# A helical minibinder against an LprI-like domain

The target is a lysozyme inhibitor LprI-like N-terminal domain-containing protein from *Candidatus* Glomeribacter gigasporarum.

Target sequence: MTQCAASKARAPDRELNQLYLDIRKQYRDDPVFLNALRRAQRAWIRFRETQIKMKYPEAPDAYGSSFSMCRNGYLEALTRARTATLKEWQSGAEEGDVCAGSIRHQAAENAGEEKAKSR

Starting design: SELAEARKVLTDEEAIKKLAKEDPFKLKAYASVALDALEEARKKLGLKGSDSPKAKAFEKSLEALENVEQDPELILENAADVAKNFNELFKIVQ

Predicted starting complex, target first:
Amino acid sequence: MTQCAASKARAPDRELNQLYLDIRKQYRDDPVFLNALRRAQRAWIRFRETQIKMKYPEAPDAYGSSFSMCRNGYLEALTRARTATLKEWQSGAEEGDVCAGSIRHQAAENAGEEKAKSR
Amino acid sequence: SELAEARKVLTDEEAIKKLAKEDPFKLKAYASVALDALEEARKKLGLKGSDSPKAKAFEKSLEALENVEQDPELILENAADVAKNFNELFKIVQ
């Protein structure tokens, strides 16, 4: 298999992007949450980049021949952690979870549930 | 500045393609920086909720980027349209 080091980290990022889009579809009738989600995700993307720079602040040649492997492994780890966090919104909160916030309760996913009457 | 660097890349189709291959995560970060700045400029200029042609053009370009901004492979696949829409957004707010 021939892949550059950046390609190894692309599958976790693609999974995160798909999850993000799926959550936006699932919550399409909640524009307050969608705006907050969009802003939080943009901030996290920037955080990931600066956290990489914090761990590897020097020019790449300062870290030897394993730099690309090490950097992309860290990228993958950060990305998978974010995916795990966002999966909470996709999965939903247990009924009675008073700390759910914007996470929809699992019981509210029934067919036919509507917040607005208009069709 | 980071915004200036993001603008330089995001308004240039060939720069987008190059960065998408070399460091797609940096490209994604540039898109995030730029879109946050552009949305703040929209607010400052009173474009949000406006029916003016300028406001409508802004929202059209922003919407076109909304589904690709988070995915560097989609940005690469649509590099010409991405550059066009960022050019329009930056033109509107300057």
């Amino acid at each position: 298999m021939t892949q550059c080091a950046a390609s190894k980290a692309r599958a976790p990022d693609r999974e995160l992007n798909q999850l993000y889009l799926d959550i936006r579809k699932q919550y399409r009738d909640d524009p307050v949450f969608l705006n907050a989600l969009r802003r939080a995700q943009r901030a996290w993307i920037r955080f990931r980049e600066t956290q990489i720079k914090m761990k590897y602040p020097e020019a790449p040649d300062a870290y030897g021949s394993s730099f690309s492997m090490c950097r992309n492994g860290y990228l993958e780890a950060l990305t998978r952690a974010r995916t795990a966090t966002l999966k909470e919104w996709q999965s939903g909160a247990e009924e009675g979870d008073v700390c759910a916030g914007s996470i929809r309760h699992q019981a509210a996913e029934n067919a036919g549930e509507e917040k607005a009457k208009s069709r | 500045s980071e915004l200036a660097e993001a603008r330089k890349v995001l308004t240039d189709e060939e720069a987008i393609k190059k960065l998408a291959k070399e460091d797609p995560f940096k490209l994604k970060a540039y898109a995030s920086v730029a879109l946050d700045a552009l949305e703040e400029a929209r607010k400052k200029l009173g474009l949000k909720g406006s029916d003016s042609p300028k406001a409508k053009a802004f929202e059209k370009s922003l919407e076109a980027l909304e589904n690709v901004e988070q995915d560097p492979e989609l940005i690469l696949e649509n590099a010409a349209d991405v550059a066009k829409n960022f050019n329009e957004l930056f033109k509107i707010v300057q």

The 94-residue binder lays its helix 3 across a helical, arginine-rich face of the target. Binder F25 sits among target A9, R10, D13, R48 and L75, while S32, L35 and D36 lie against target R42. Helix 1 reaches target R46, and the stretch from helix 4 into helix 5 meets target R14, N17, Y20, R24 and R42.

All structures and binding effects described here are computed, not measured. Each variant is compared with the current lead, initially the starting design. Mutations are always in the binder, and target residues are labelled as such.

## Helix 3 along the target face

S32Y ranks far lower. Serine in the middle of helix 3 rests against target R42, and with tyrosine there the binder has no reliable pose. The ring may be too large for such a close approach.

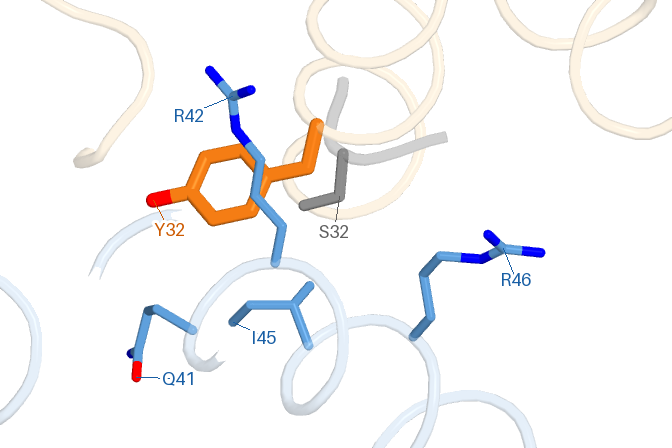
S32Y near target Q41, R42, I45 and R46, with the old side chain in gray, the new one in orange and target residues in blue. The close-ups each come from a single predicted structure, whose polar contacts are dashed; some don't hold up in repeat predictions, and the text doesn't count them.

D36S leaves predicted affinity about the same and is not kept. Aspartate lies against target R42 and forms a salt bridge with it, whereas serine only grazes it. Binder E66 gains a backbone hydrogen bond to target R24. The salt bridge appears dispensable in this design.

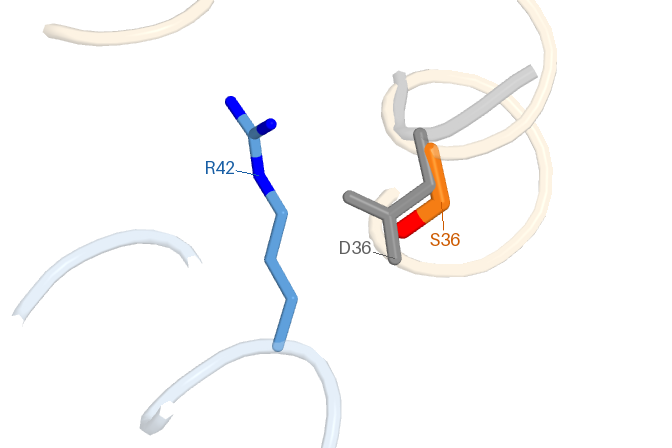
D36S beside target R42.

F25V+L35I brings a large predicted loss. The lead's contacts from F25 to the patch around target A9 and L75, and from L35 to target R42, give way to an uncertain pose. Valine offers less surface than phenylalanine, and both new residues are beta-branched, which helices tend to disfavor. Either mutation could be responsible.

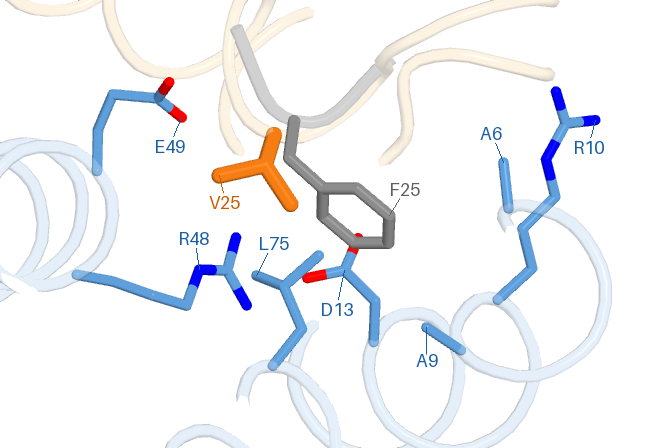
F25V near target A9, R10, D13, R48 and L75, with the variant laid onto the earlier design's pose.

## Helices 1 and 5 at the flanks

With E2W+E73D, predicted affinity increases greatly, and this variant becomes the current lead. In helix 1, a salt bridge to target R46 is replaced by tryptophan lying across target R46, E49 and T50. In helix 5, aspartate pairs with target R10 as well as R14, the glutamate's partner. Binder E66 also gains a salt bridge to target R42. Broader packing and better charge pairing are both plausible causes, but neither mutation is tested alone.

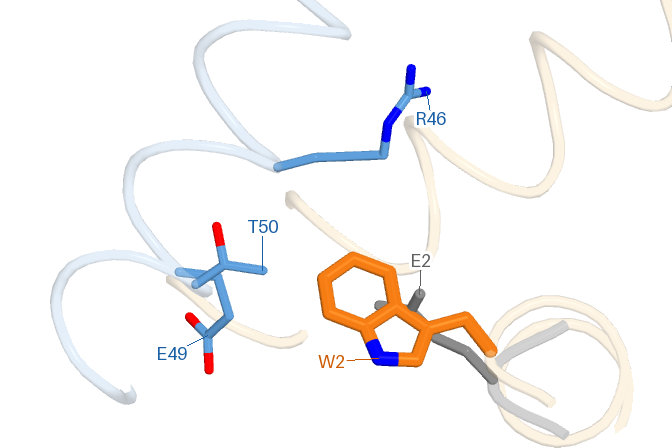
E2W beside target R46, E49 and T50.

## The length of helix 3

F25Q is predicted to bind more weakly. At the start of helix 3, phenylalanine contacts target A6, A9, R10, D13, R48 and L75. Glutamine hydrogen-bonds to target D13 and R48 and still touches L75, but loses the rest. Polar bonds apparently cannot replace the ring's broad nonpolar surface.

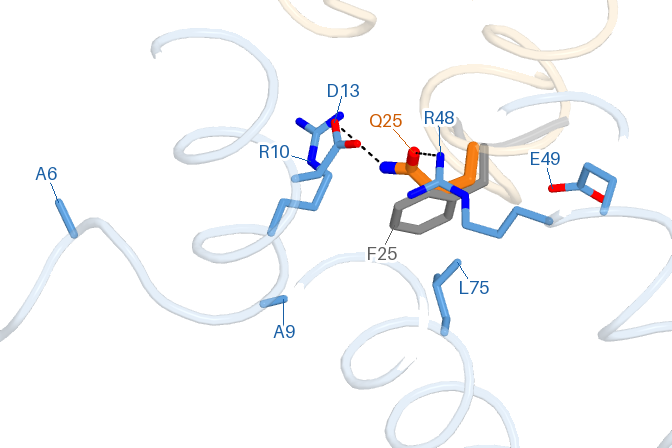
F25Q among target A6, A9, R10, D13, R48 and L75.

E39D ranks higher and joins the current lead. Farther along helix 3, the shorter acid trades salt bridges with target R38 and R42 for one with target R39. Binder E69 picks up target R38, and binder R42 is no longer close to that like charge, although binder K43 now approaches target R39. The benefit may come from this rearrangement of charges as a whole.

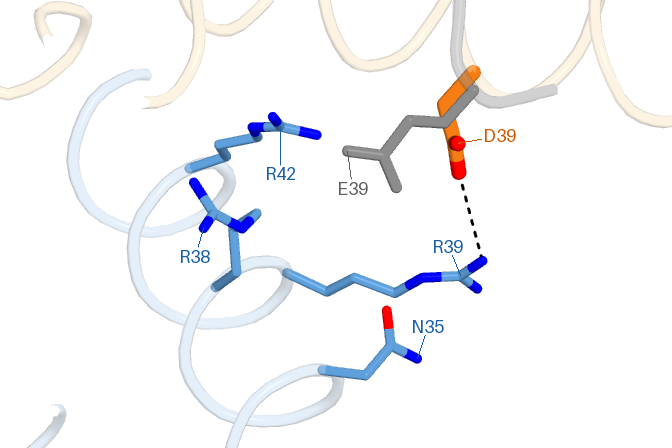
E39D near target R38, R39 and R42.

For S32R, predicted affinity decreases sharply. The binder adopts a different pose, with the arginine touching target N17 and close to the like charge of target R10. A long, positive side chain probably fits poorly where serine rests against target R42.

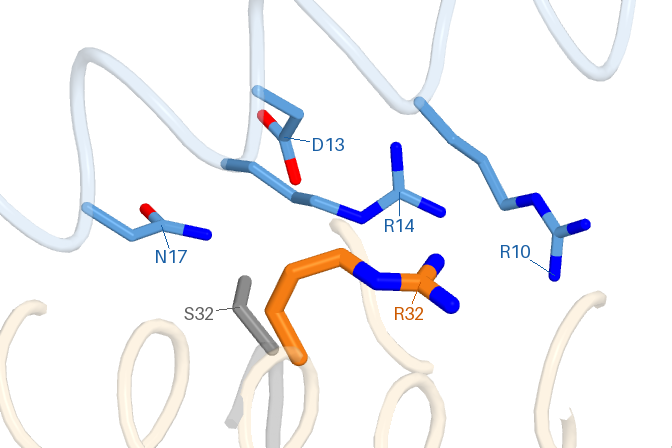
S32R near target R10, D13, R14 and N17, with the old binder laid onto the new pose.

## Helix 5 and the middle of helix 3

D73F is predicted to be harmful. Phenylalanine lies against target R10 but cannot keep the aspartate's salt bridges to target R10 and R14. Binder F25 also loses target R10, and D36 loses target R42, while K28 and Q70 gain hydrogen bonds to target N17. An acid seems better suited to this pair of arginines.

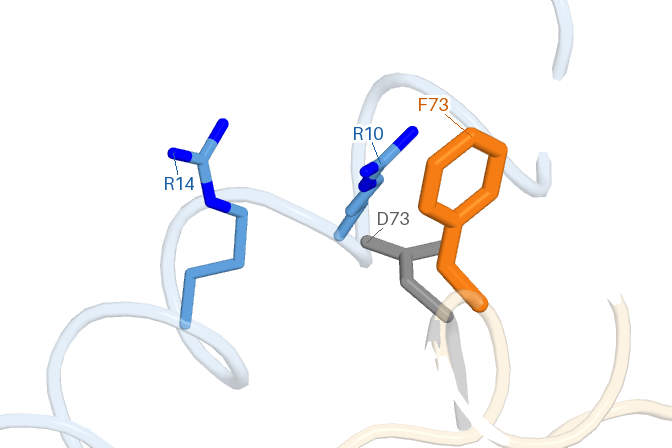
D73F beside target R10 and R14.

A29Q ranks about level with the current lead and is not adopted. Glutamine retains the alanine's contact with target E49 and reaches target I45. Binder F25, K28 and S32 gain hydrogen bonds, but W2 loses its packing on target R46, E49 and T50. These changes may offset each other.

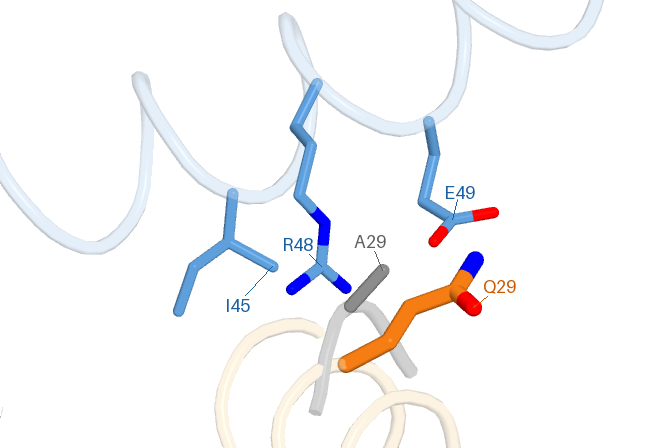
A29Q near target I45, R48 and E49.

S32Q is predicted to bind much more weakly. In place of the serine's contact with target R42, there is no dependable pose at all. Aromatic, positive and neutral polar replacements all fare badly here, which points to their greater size as the shared problem.

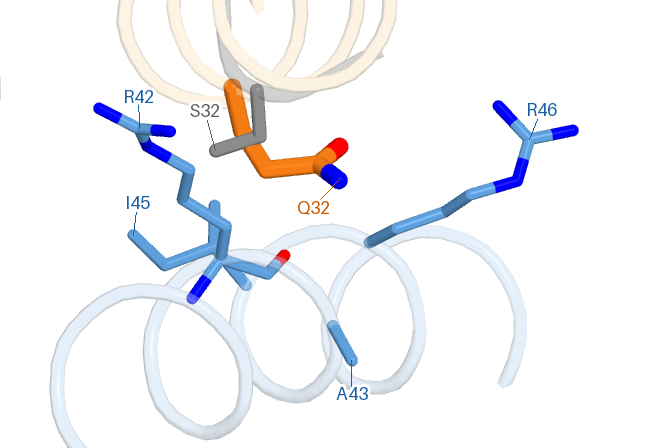
S32Q near target R42, A43, I45 and R46.

## From helix 4 into helix 5

D71F ranks lower. The loop aspartate only brushes target N17, whereas phenylalanine lies against target N17 and L21. Binder K28 and Q70 also gain hydrogen bonds to target N17. These added contacts do not explain the result.

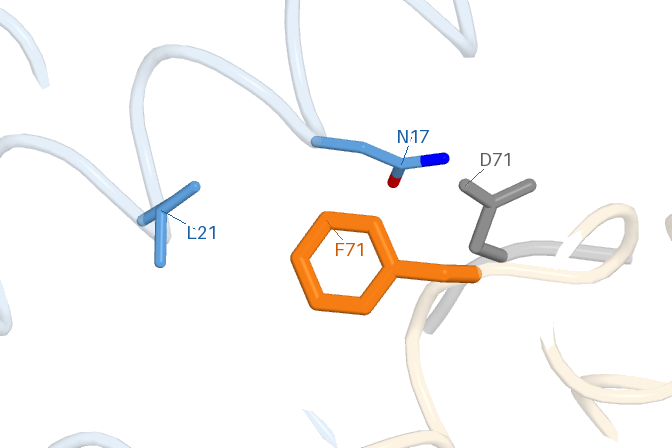
D71F beside target N17 and L21.

E66K gives a predicted loss. In the current lead, this helix 4 glutamate lies against target R38 and pairs with target R42. Lysine finds no lasting partner, and binder K26 loses its contact with target E49. Reversing the charge likely turns attraction to these arginines into repulsion.

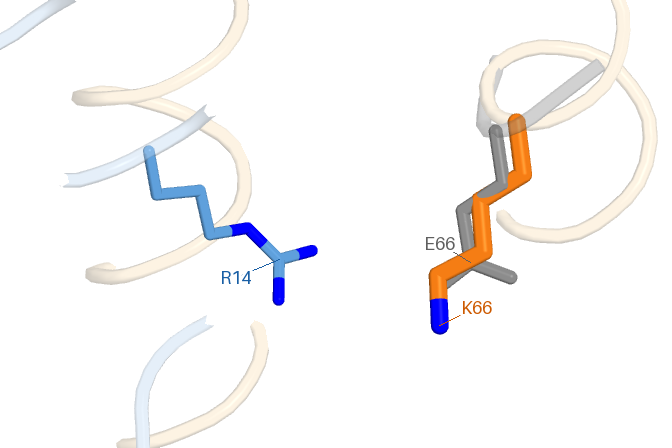
E66K with target R14, with the old binder laid onto the new pose.

Q70F yields a predicted gain and is carried forward. The loop glutamine rests on target Y20, while phenylalanine extends that contact to target Q41, R42 and I45. Binder E66 adds a backbone hydrogen bond to target R38. The ring probably suits the nonpolar surface formed by the tyrosine, the isoleucine and the stems of their polar neighbors.

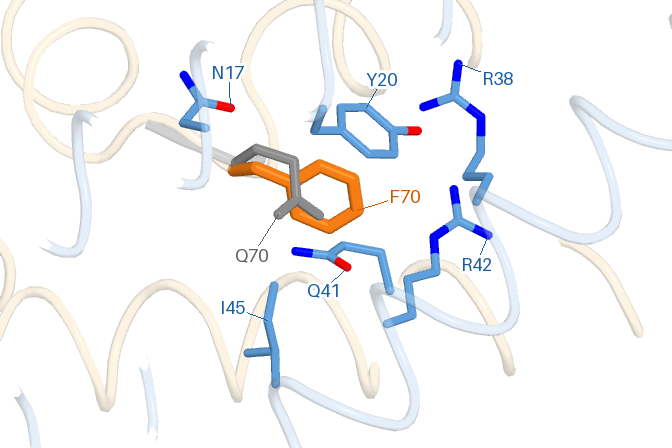
Q70F among target Y20, Q41, R42 and I45.

P72A is predicted to be harmless, with no clear gain, so proline stays. At the start of helix 5, proline makes only glancing contact with target R10 and D13, and alanine only with R10. Binder F25 gains contact with target R48, and F70 with target R38. Position 72 itself seems to contribute little.

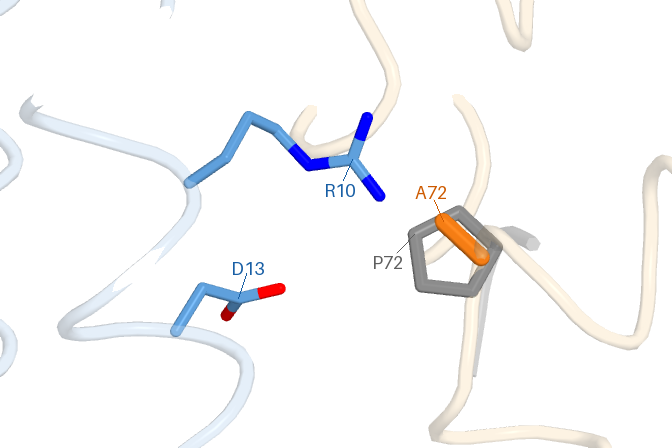
P72A near target R10 and D13.

## Helix 3 near target D13 and R39

K28Q+P72A leaves the ranking essentially unchanged and is not retained. Lysine forms a salt bridge with target D13 and touches target I45, but sits near the positive target R48. Glutamine instead hydrogen-bonds to both target D13 and R48, while A72 again just skims target R10. Since P72A alone is neutral, glutamine appears to be an even trade, perhaps because relieving repulsion makes up for the lost salt bridge.

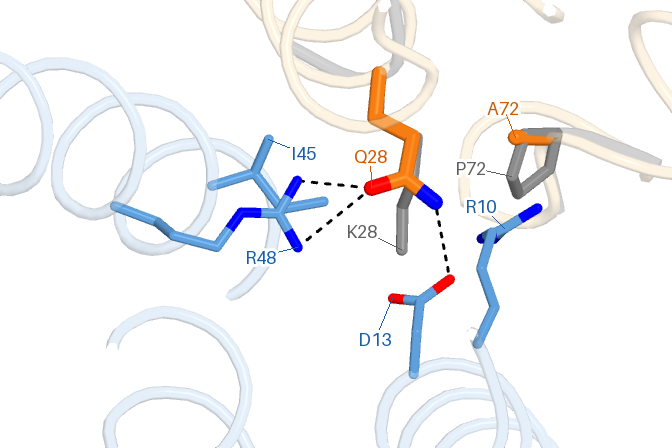
K28Q+P72A near target R10, D13, I45 and R48.

K28Y ranks much lower. Tyrosine keeps the contact with target I45 and hydrogen-bonds to target N17, but gives up target D13. Binder P24 loses target R10, although F25, S32 and L35 add contacts. Both lysine and glutamine engage target D13, so losing that link, or accommodating a rigid ring, may account for the drop.

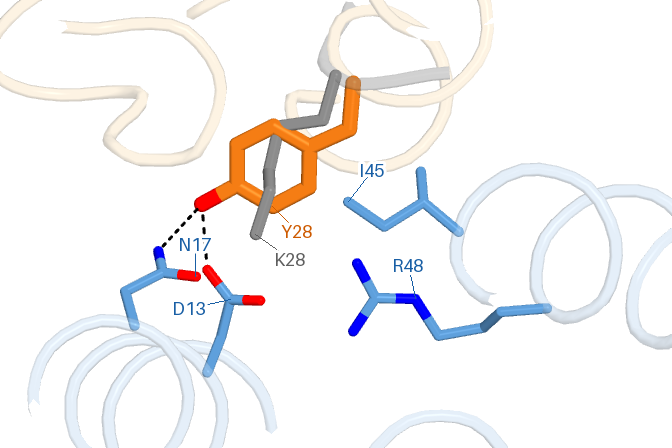
K28Y near target D13, N17, I45 and R48.

E40V makes little predicted difference and is left out. Glutamate only fringes target R39, and valine makes no persistent contact, consistent with a position at the edge of the interface.

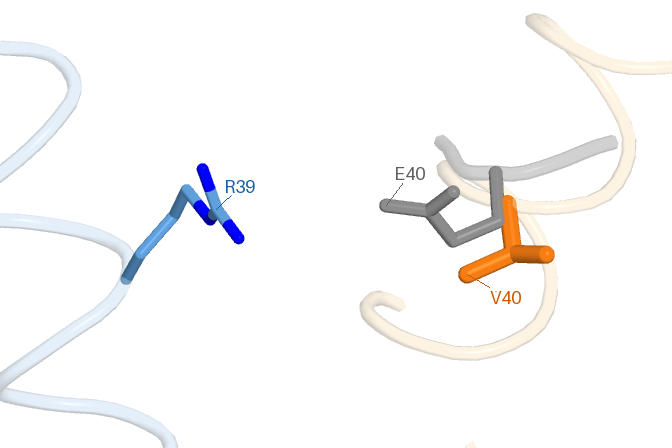
E40V near target R39.

## The assembled interface

The best design is E2W+E39D+Q70F+E73D. It ranks far higher than the starting design, and its interface is predicted with confidence.

Final design: SWLAEARKVLTDEEAIKKLAKEDPFKLKAYASVALDALDEARKKLGLKGSDSPKAKAFEKSLEALENVEFDPDLILENAADVAKNFNELFKIVQ

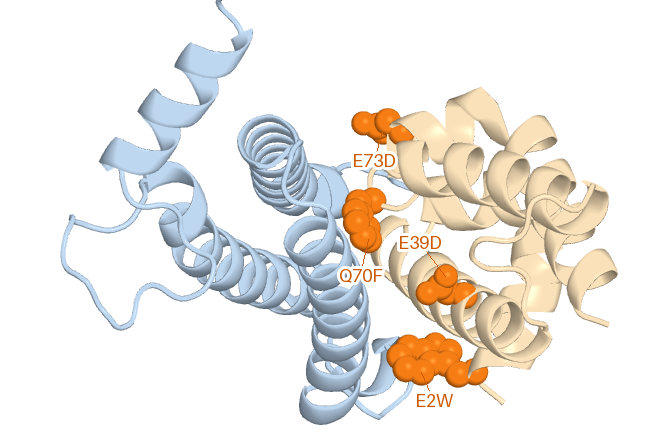
The final complex, with the target in pale blue, the binder in pale orange and side chains that differ from the start as orange spheres.

## What the target wants

The predictions favor aromatic side chains at particular patches: F25 by target A9 and L75, and F70 by target Y20 and I45. W2 covers target R46, E49 and T50, though its predicted benefit cannot be separated from that of E73D.

They also favor well-placed acids, with D73 facing target R10 and R14, and E66 facing target R38 and R42. Aspartate is preferred to glutamate at position 39, although its salt bridge to target R39 is absent from the final model. Position 32 appears to need a small residue such as serine, and position 28 a flexible polar one, lysine or glutamine, that reaches target D13. Positions 29, 36, 40 and 72 tolerate the replacements tried.

The changes to avoid, by these predictions, are bulk at 32, loss of the ring at 25, a positive charge at 66, and aromatic rings at 28, 71 or 73.